Student: The target is a zonular occludens toxin domain-containing protein from Pseudomonas aeruginosa: MLYLRTGLPGAGKTLNAIREIDLEHQPDPDDPTKRLHKDPDNPDLPPRTVYYYGIPDMKLDRLKSKWVEFETPEEWFNLPDGSVIVIDEAQRVFGNDGTRARPEKVTRFETHRHQGLDIHLITQHPSLLCTPVRKLVGWIRRISASTSRRRCTRTSRSRPAT

The starting design is an 84-residue minibinder: NPEPSPDADGLVLYALAEHGGKEHDVELYFTAEEEAFIRRHLSSATRQELFDRNNAEYEKIVGKVKDPRAFLYRRVREFLAEKQ

Modelled complex:
Amino acid sequence: MLYLRTGLPGAGKTLNAIREIDLEHQPDPDDPTKRLHKDPDNPDLPPRTVYYYGIPDMKLDRLKSKWVEFETPEEWFNLPDGSVIVIDEAQRVFGNDGTRARPEKVTRFETHRHQGLDIHLITQHPSLLCTPVRKLVGWIRRISASTSRRRCTRTSRSRPAT
Amino acid sequence: NPEPSPDADGLVLYALAEHGGKEHDVELYFTAEEEAFIRRHLSSATRQELFDRNNAEYEKIVGKVKDPRAFLYRRVREFLAEKQ
Repeated sequence: MLYLRTGLPGAGKTLNAIREIDLEHQPDPDDPTKRLHKDPDNPDLPPRTVYYYGIPDMKLDRLKSKWVEFETPEEWFNLPDGSVIVIDEAQRVFGNDGTRARPEKVTRFETHRHQGLDIHLITQHPSLLCTPVRKLVGWIRRISASTSRRRCTRTSRSRPAT
Repeated sequence: NPEPSPDADGLVLYALAEHGGKEHDVELYFTAEEEAFIRRHLSSATRQELFDRNNAEYEKIVGKVKDPRAFLYRRVREFLAEKQ
């Protein structure tokens, strides 16, 4: 699945992503081949290794799941099948560059489901990503201002095509 | 039920379509109850099916309906009701 995680600077989107993914993939201490927090429909799902890029100063010793830094986000599709992939500042890898190039880093999103990959892209807003990637993002985890500063509603809008 | 706030923390269903040489997007927000249902009871495959249907419906109606967000939200709620 391709997920987007959004929020304004300082909203905590990266920390929220780390927390949610770490909780999902915590090993059960009584049976480490299974997750501590069971999926109701699939209770036997194993914890997955999380491959991450672009998160500075990771405190890996504070995490319960297995997190491994990788250095080549343009080759994300070469990571092991069934991996979880986290790319912070995703616009730096998949942003609008003004070209019509179709690099493999973009085209392979159309087939990521066949590799069993769960991909989390972290950026401020969907509009920062190139159109081919945005078309494949269906589900967004949005982090807004703190609960003490709840904002008013916003509506959908149109934007010019490029 | 009132439409959920777009500024709240939460789950968003997103769609993008082209019409008249312009890109159009729409964001669908969920109540806490709807989000809890989606997170607990929809498989990864079912969430993918909902995304594919919502995107296909948006491509059909973009530029043709006055309130595409309200249209799509009704269709999504019908889908979620069928999965309960």

Where do they meet?

Tutor: The binder's first strand pairs with the target's backbone at Gly138, Ile140 and Arg142. Several binder side chains surround target Trp139, and the second helix reaches target Arg113. All structures and binding effects here are computed predictions, not laboratory measurements.

Student: Assume Gly21→Met is introduced into the binder. Is binding predicted to drop?

Tutor: Yes, it's predicted to drop sharply. This loop glycine has no stable target contact, yet with methionine the binder cannot be placed reliably. The loop may need glycine's backbone freedom.

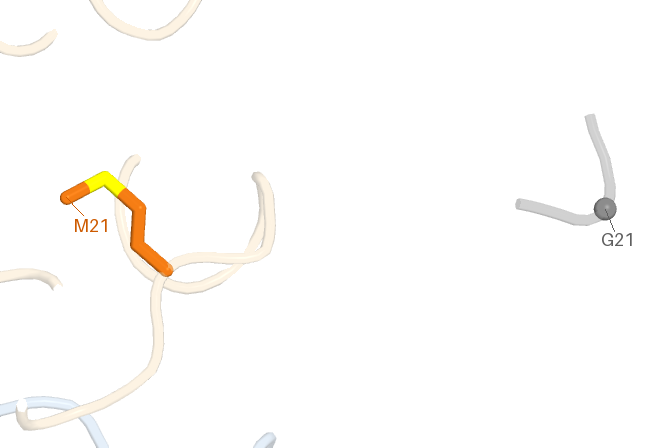
Gly21→Met, with the old side chain gray and the new one orange; target residues, blue in close-ups, are too distant to appear here. Only one of the repeated predictions is pictured each time, with dashes for its possible hydrogen bonds; the description keeps to bonds found in a majority of the models.

Student: Does Phe51→Lys make a better or a worse binder?

Tutor: A better one, as modelled, and it becomes the working design. In the second helix, phenylalanine lies against target Leu136, Val137 and Gly138. Lysine keeps the Gly138 contact and hydrogen-bonds to the Leu136 backbone. That polar bond may outweigh the links that binder Gln48 and Asp52 lose to target Arg113.

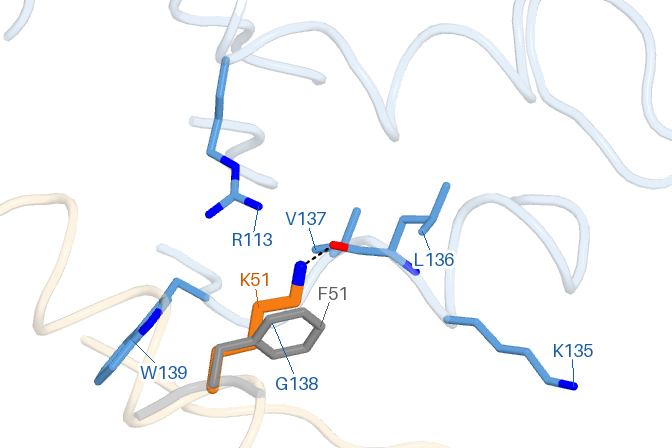
Phe51→Lys, with target Arg113, Leu136, Val137 and Gly138.

Student: Is the interaction likely to be reinforced by Glu18→Leu?

Tutor: No, it's predicted to be badly undermined. This first-strand glutamate forms a salt bridge with target Lys135. Leucine cannot pair with that charge, which may be why no dependable binding arrangement emerges.

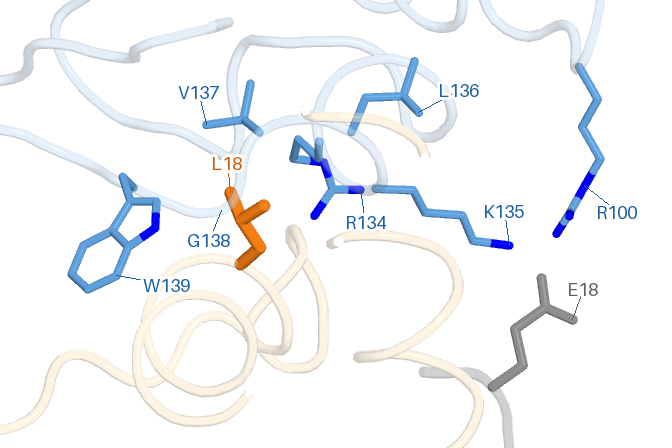
Glu18→Leu, with target Arg134, Lys135 and Leu136.

Student: Would Leu16→Tyr give a stronger or a weaker candidate?

Tutor: Much stronger, the prediction suggests, so it joins the working design. Leucine, on the first strand, touches target Thr131, Arg134 and Lys135. Tyrosine rests against Thr131 and Lys135, and the binder shifts. Its Tyr14 now reaches target Val137 and its Ser44 bonds to target Asp39, although its Lys51 loses the hydrogen bond. The broad ring perhaps favors a better overall seating.

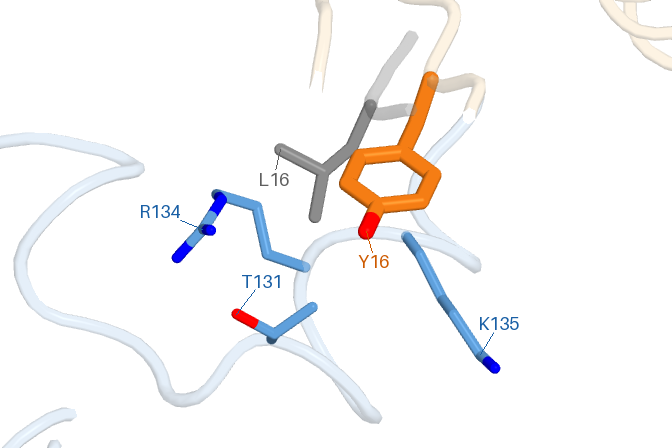
Leu16→Tyr, with target Thr131, Arg134 and Lys135.

Student: Does Glu27→Phe hurt binding?

Tutor: No, predicted binding is essentially unchanged, and the substitution isn't kept. From the second strand, glutamate only grazes target Pro126, Ile140 and Arg142. Phenylalanine settles against Pro126 and Ile140, but binder Val12 loses its packing with Ile140, so one hydrophobic contact may simply replace another.

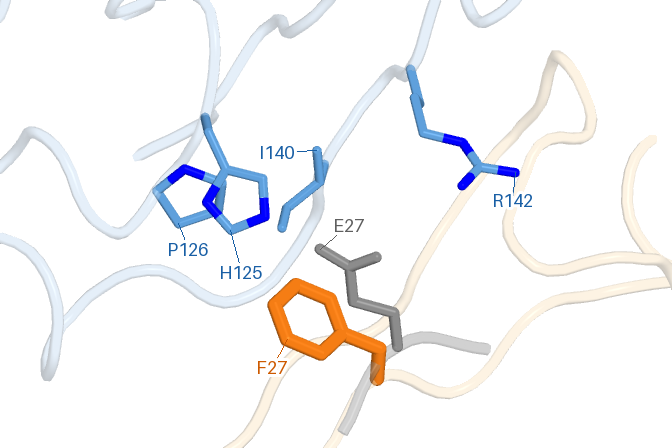
Glu27→Phe, with target His125, Pro126, Ile140 and Arg142.

Student: Suppose Tyr29→Glu and Asp52→Ser come together. Is binding expected to fall?

Tutor: Yes, it's expected to fall steeply. At loop position 29, a salt bridge replaces the ring's packing against target Arg142. In the second helix, Asp52 pairs with target Arg113 again in the working design, and serine gives that up. The binder also shifts, losing contacts with target Asp39 and Asp41. Neither substitution can be blamed alone.

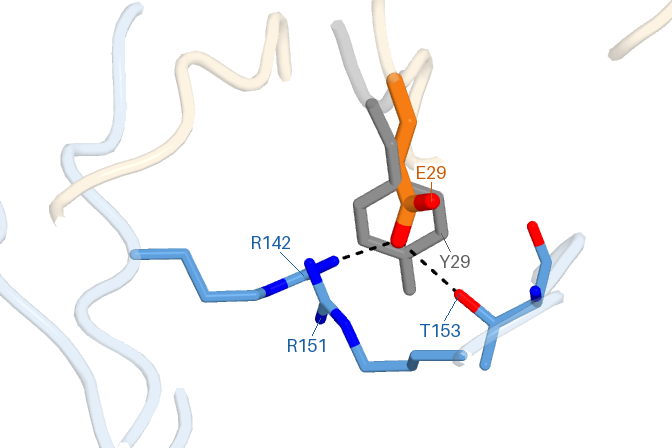
Tyr29→Glu, with target Arg142, Arg151 and Thr153.

Student: Is the binder better or worse with Arg47→Phe?

Tutor: Far worse, by prediction. At this second-helix position, both residues lie against target Trp139 and make a backbone hydrogen bond to it. Binder Glu18 even gains a salt bridge to target Lys135, so the contacts don't explain the decline.

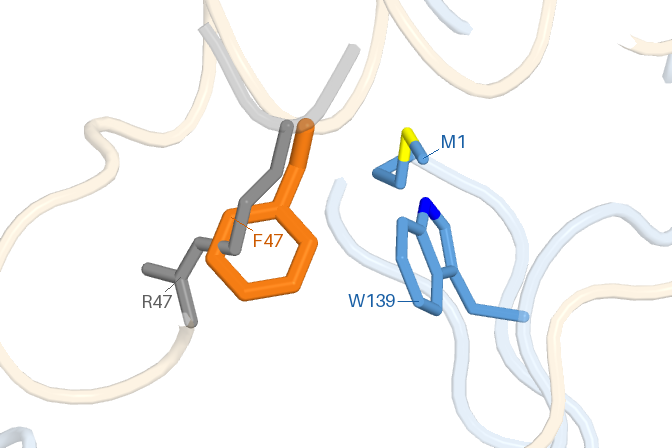
Arg47→Phe, with target Met1 and Trp139.

Student: Is Ala8→Pro likely to reinforce the interaction?

Tutor: No, it's predicted to weaken it. This loop alanine makes a backbone hydrogen bond to target Arg142, whereas proline only brushes target Arg142, Ser144 and Arg149. The binder moves, and its Tyr29 comes off Arg142. Proline's rigid ring and missing amide hydrogen may suit this loop poorly.

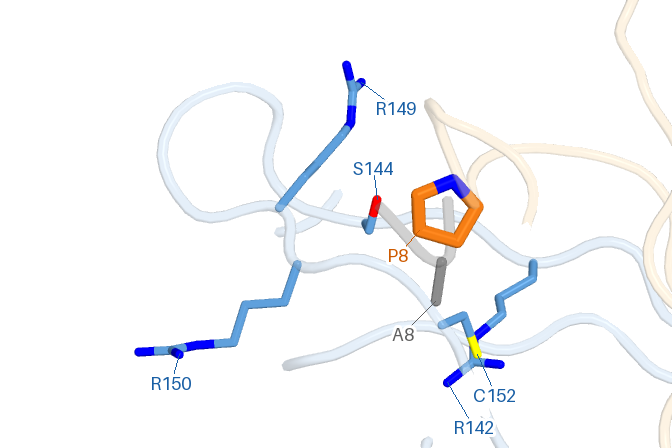
Ala8→Pro, with target Arg142, Ser144 and Arg149.

Student: Would the Tyr14→Gly candidate be stronger or weaker?

Tutor: Weaker, as computed. This first-strand tyrosine nestles against target Arg134, Val137 and Ile140. Glycine preserves the backbone pairing with target Gly138 but loses the ring's contacts, suggesting that strand pairing supplies only part of this position's value.

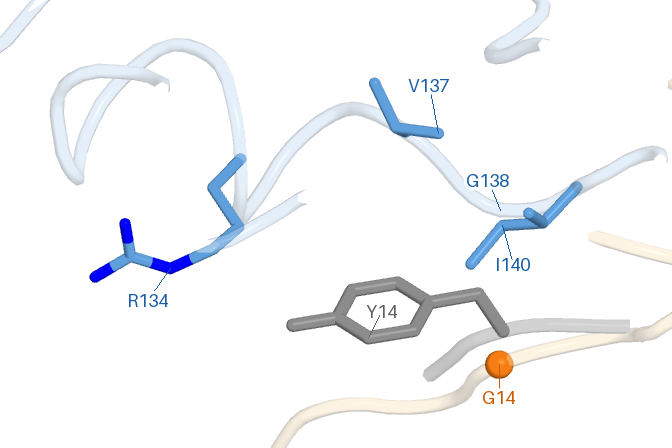
Tyr14→Gly, with target Arg134, Val137, Gly138 and Ile140.

Student: Does Tyr14→Ala hurt binding?

Tutor: Yes, predicted binding suffers greatly, and the binder's placement becomes uncertain. A methyl group presumably cannot cover the target patch that the ring does. The contacts leave open why alanine fares worse than glycine.

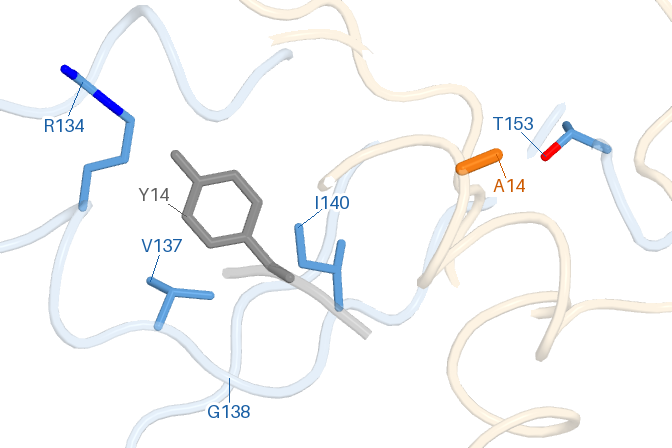
Tyr14→Ala, with target Arg134, Val137, Gly138 and Ile140.

Student: Assume Arg39→Asp and Gln48→Glu are both introduced. Is binding predicted to drop?

Tutor: No, it's predicted to rise, and both enter the working design. In the binder's first helix, Arg39 has no lasting contact, while aspartate forms a salt bridge with target Arg141. In the second helix, Glu48 still touches target Met1 and Arg113, and turns glutamine's hydrogen bond with Arg113 into a salt bridge. Acids plausibly complement these arginines, though the substitutions' shares cannot be separated.

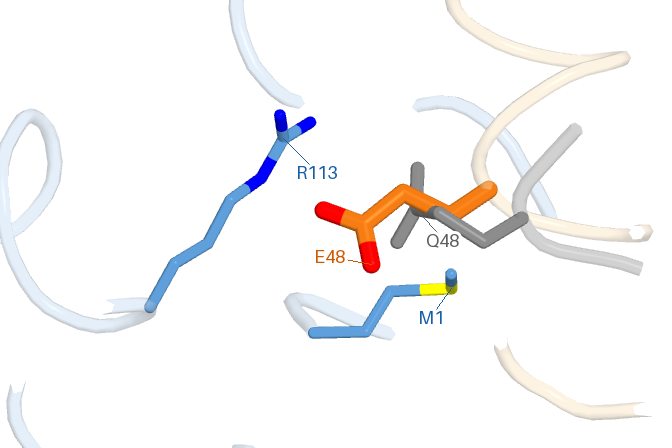
Gln48→Glu, with target Met1 and Arg113.

Student: Does Glu35→Ala make this a better or a worse binder?

Tutor: A much worse one, as modelled. This first-helix glutamate only skims target Arg141, and alanine has no stable contact. Binder Leu11 also loses its hold on Arg141, and backbone bonds to target Arg142 and Asp39 disappear. Negative charge may help near these arginines even without a salt bridge.

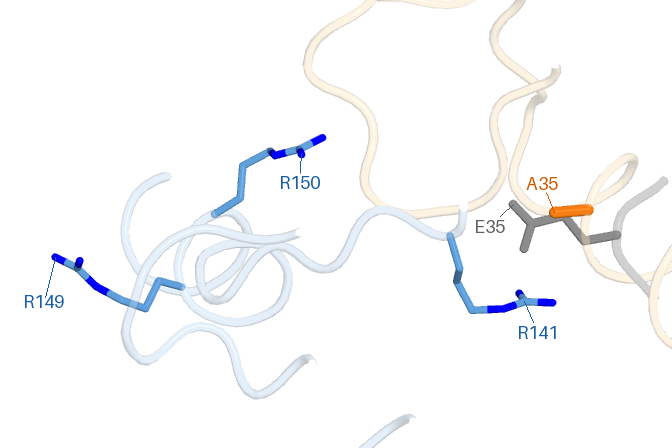
Glu35→Ala, with target Arg141, Arg149 and Arg150.

Student: Is the present working design's interaction likely to be reinforced by Glu27→Phe?

Tutor: No, it's predicted to be undermined. Phenylalanine again meets target Pro126 and Ile140, but the glutamate it replaces now has a salt bridge with target Arg142. Giving that up may explain why a previously neutral substitution is costly here.

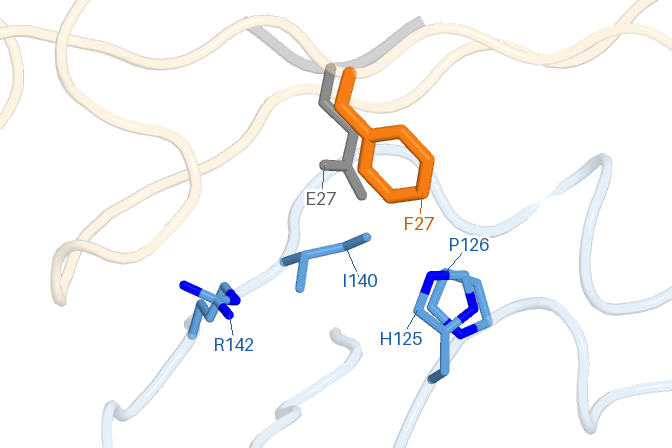
Glu27→Phe, with target His125, Pro126, Ile140 and Arg142.

Student: Would Leu13→Met give a stronger or a weaker candidate?

Tutor: Weaker, according to the prediction. Leucine, on the first strand, contacts target Gly138 and Trp139; methionine keeps only Trp139, and the binder shifts. The branched side chain perhaps fits more snugly than the flexible one.

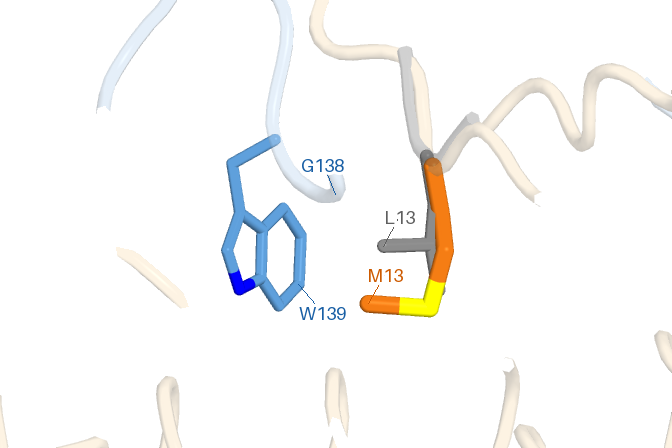
Leu13→Met, with target Gly138 and Trp139.

Student: Does Leu42→Ile harm binding?

Tutor: No, computed binding stays about level, and the working design keeps leucine. Either loop residue makes only glancing contact with target Pro40, which may explain the tolerance. Binder Asp39 loses its salt bridge with target Arg141 at no evident cost, so that bridge may be dispensable.

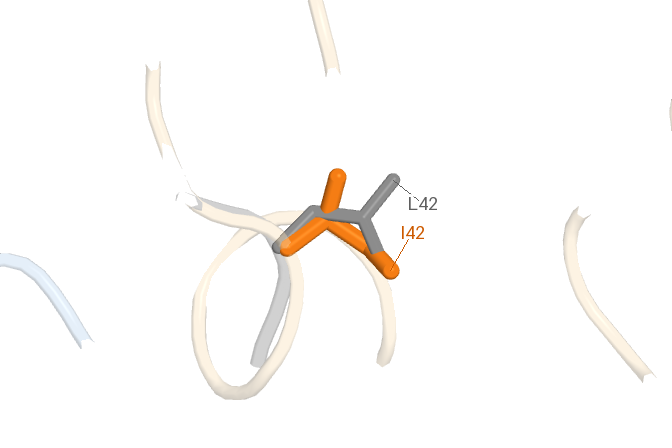
Leu42→Ile, with no target residue near enough to draw.

Student: Suppose Tyr14→Ala is combined with Phe30→Met. Is binding expected to fall?

Tutor: Yes, a large fall is expected, with no trustworthy placement of the binder. In the working design, Tyr14 covers target Pro126, Arg134, Val137 and Ile140, while Phe30 leans on target Trp139 from a loop. Tyr14→Ala alone is very damaging in an earlier candidate and could suffice here; methionine's effect remains unknown.

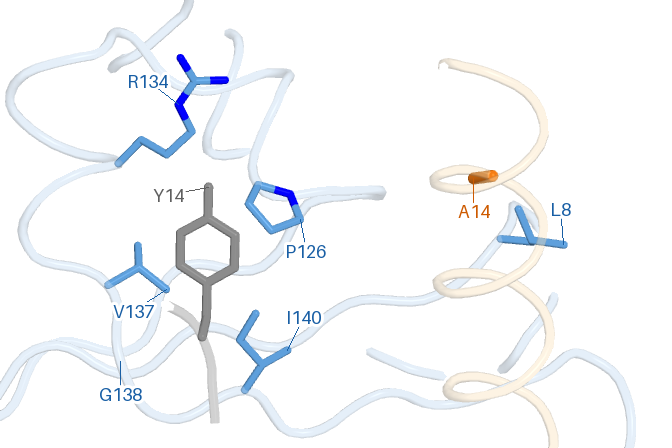
Tyr14→Ala, with target Pro126, Arg134, Val137 and Ile140.

Student: Is the binder better or worse with Phe30→Tyr?

Tutor: Far worse, in the prediction. Both rings touch target Trp139, but with tyrosine, binder Leu11 and Val12 lose their packing against target Arg141 and Arg142, respectively. The added hydroxyl may be hard to accommodate, disturbing the first strand.

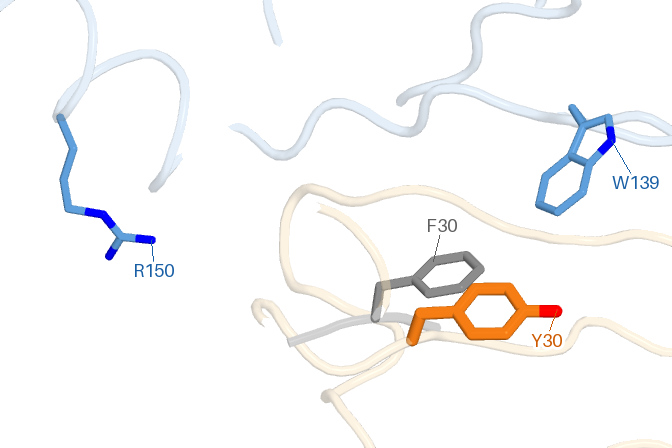
Phe30→Tyr, with target Trp139 and Arg150.

Student: Is Val65→Ile likely to reinforce the interaction?

Tutor: No, the modelled interaction weakens. Neither loop residue has a persistent target contact, yet the binder shifts and loses backbone bonds to target Arg142 and Asp39. The effect is presumably indirect.

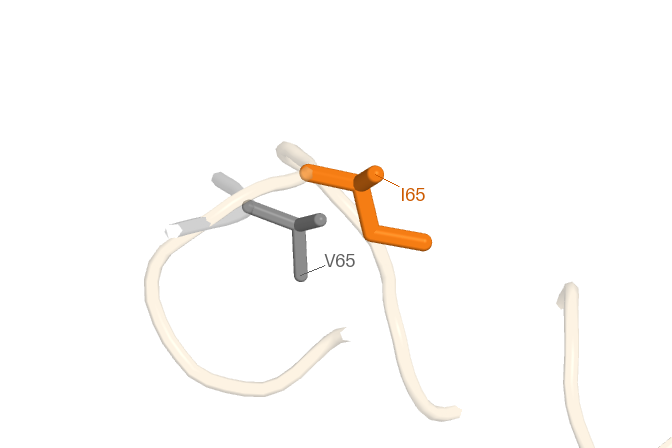
Val65→Ile, with no target residue near enough to draw.

Student: Which design comes out best overall?

Tutor: The one carrying Leu16→Tyr, Arg39→Asp, Gln48→Glu and Phe51→Lys, whose interface is confidently modelled and whose predicted binding is far better than the start's: NPEPSPDADGLVLYAYAEHGGKEHDVELYFTAEEEAFIDRHLSSATREELKDRNNAEYEKIVGKVKDPRAFLYRRVREFLAEKQ

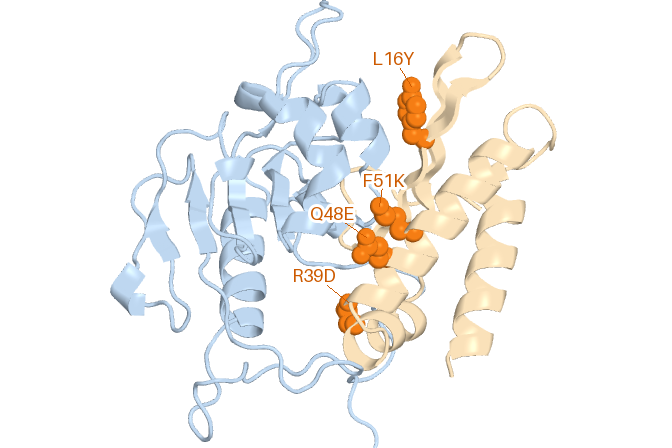
The whole final complex, with the target pale blue, the binder pale orange and side chains that differ from the start as orange spheres.

Student: What does this target want from a binder?

Tutor: The predictions favor a strand whose Gly10, Val12 and Tyr14 pair with the target's backbone, with large rings at binder positions 14 and 16. Tyr14 covers the patch around target Val137 and Ile140, and Tyr16 lies along target Thr131, Arg134 and Lys135. Around target Trp139, they favor keeping binder Leu13, Phe30 and Arg47, with lysine preferred to phenylalanine at nearby position 51.

They also favor acids facing the target's basic residues: binder Glu18 toward Lys135, Glu27 toward Arg142, Glu35 toward Arg141 and, supported only as a pair, binder Asp39 and Glu48 toward Arg141 and Arg113.

On the binder, they disfavor shrinking Tyr14, removing the charge at positions 18 or 35, putting proline at position 8, or adding a hydroxyl to Phe30. Extra bulk at Gly21 or Val65 is disfavored too, even though neither steadily touches the target.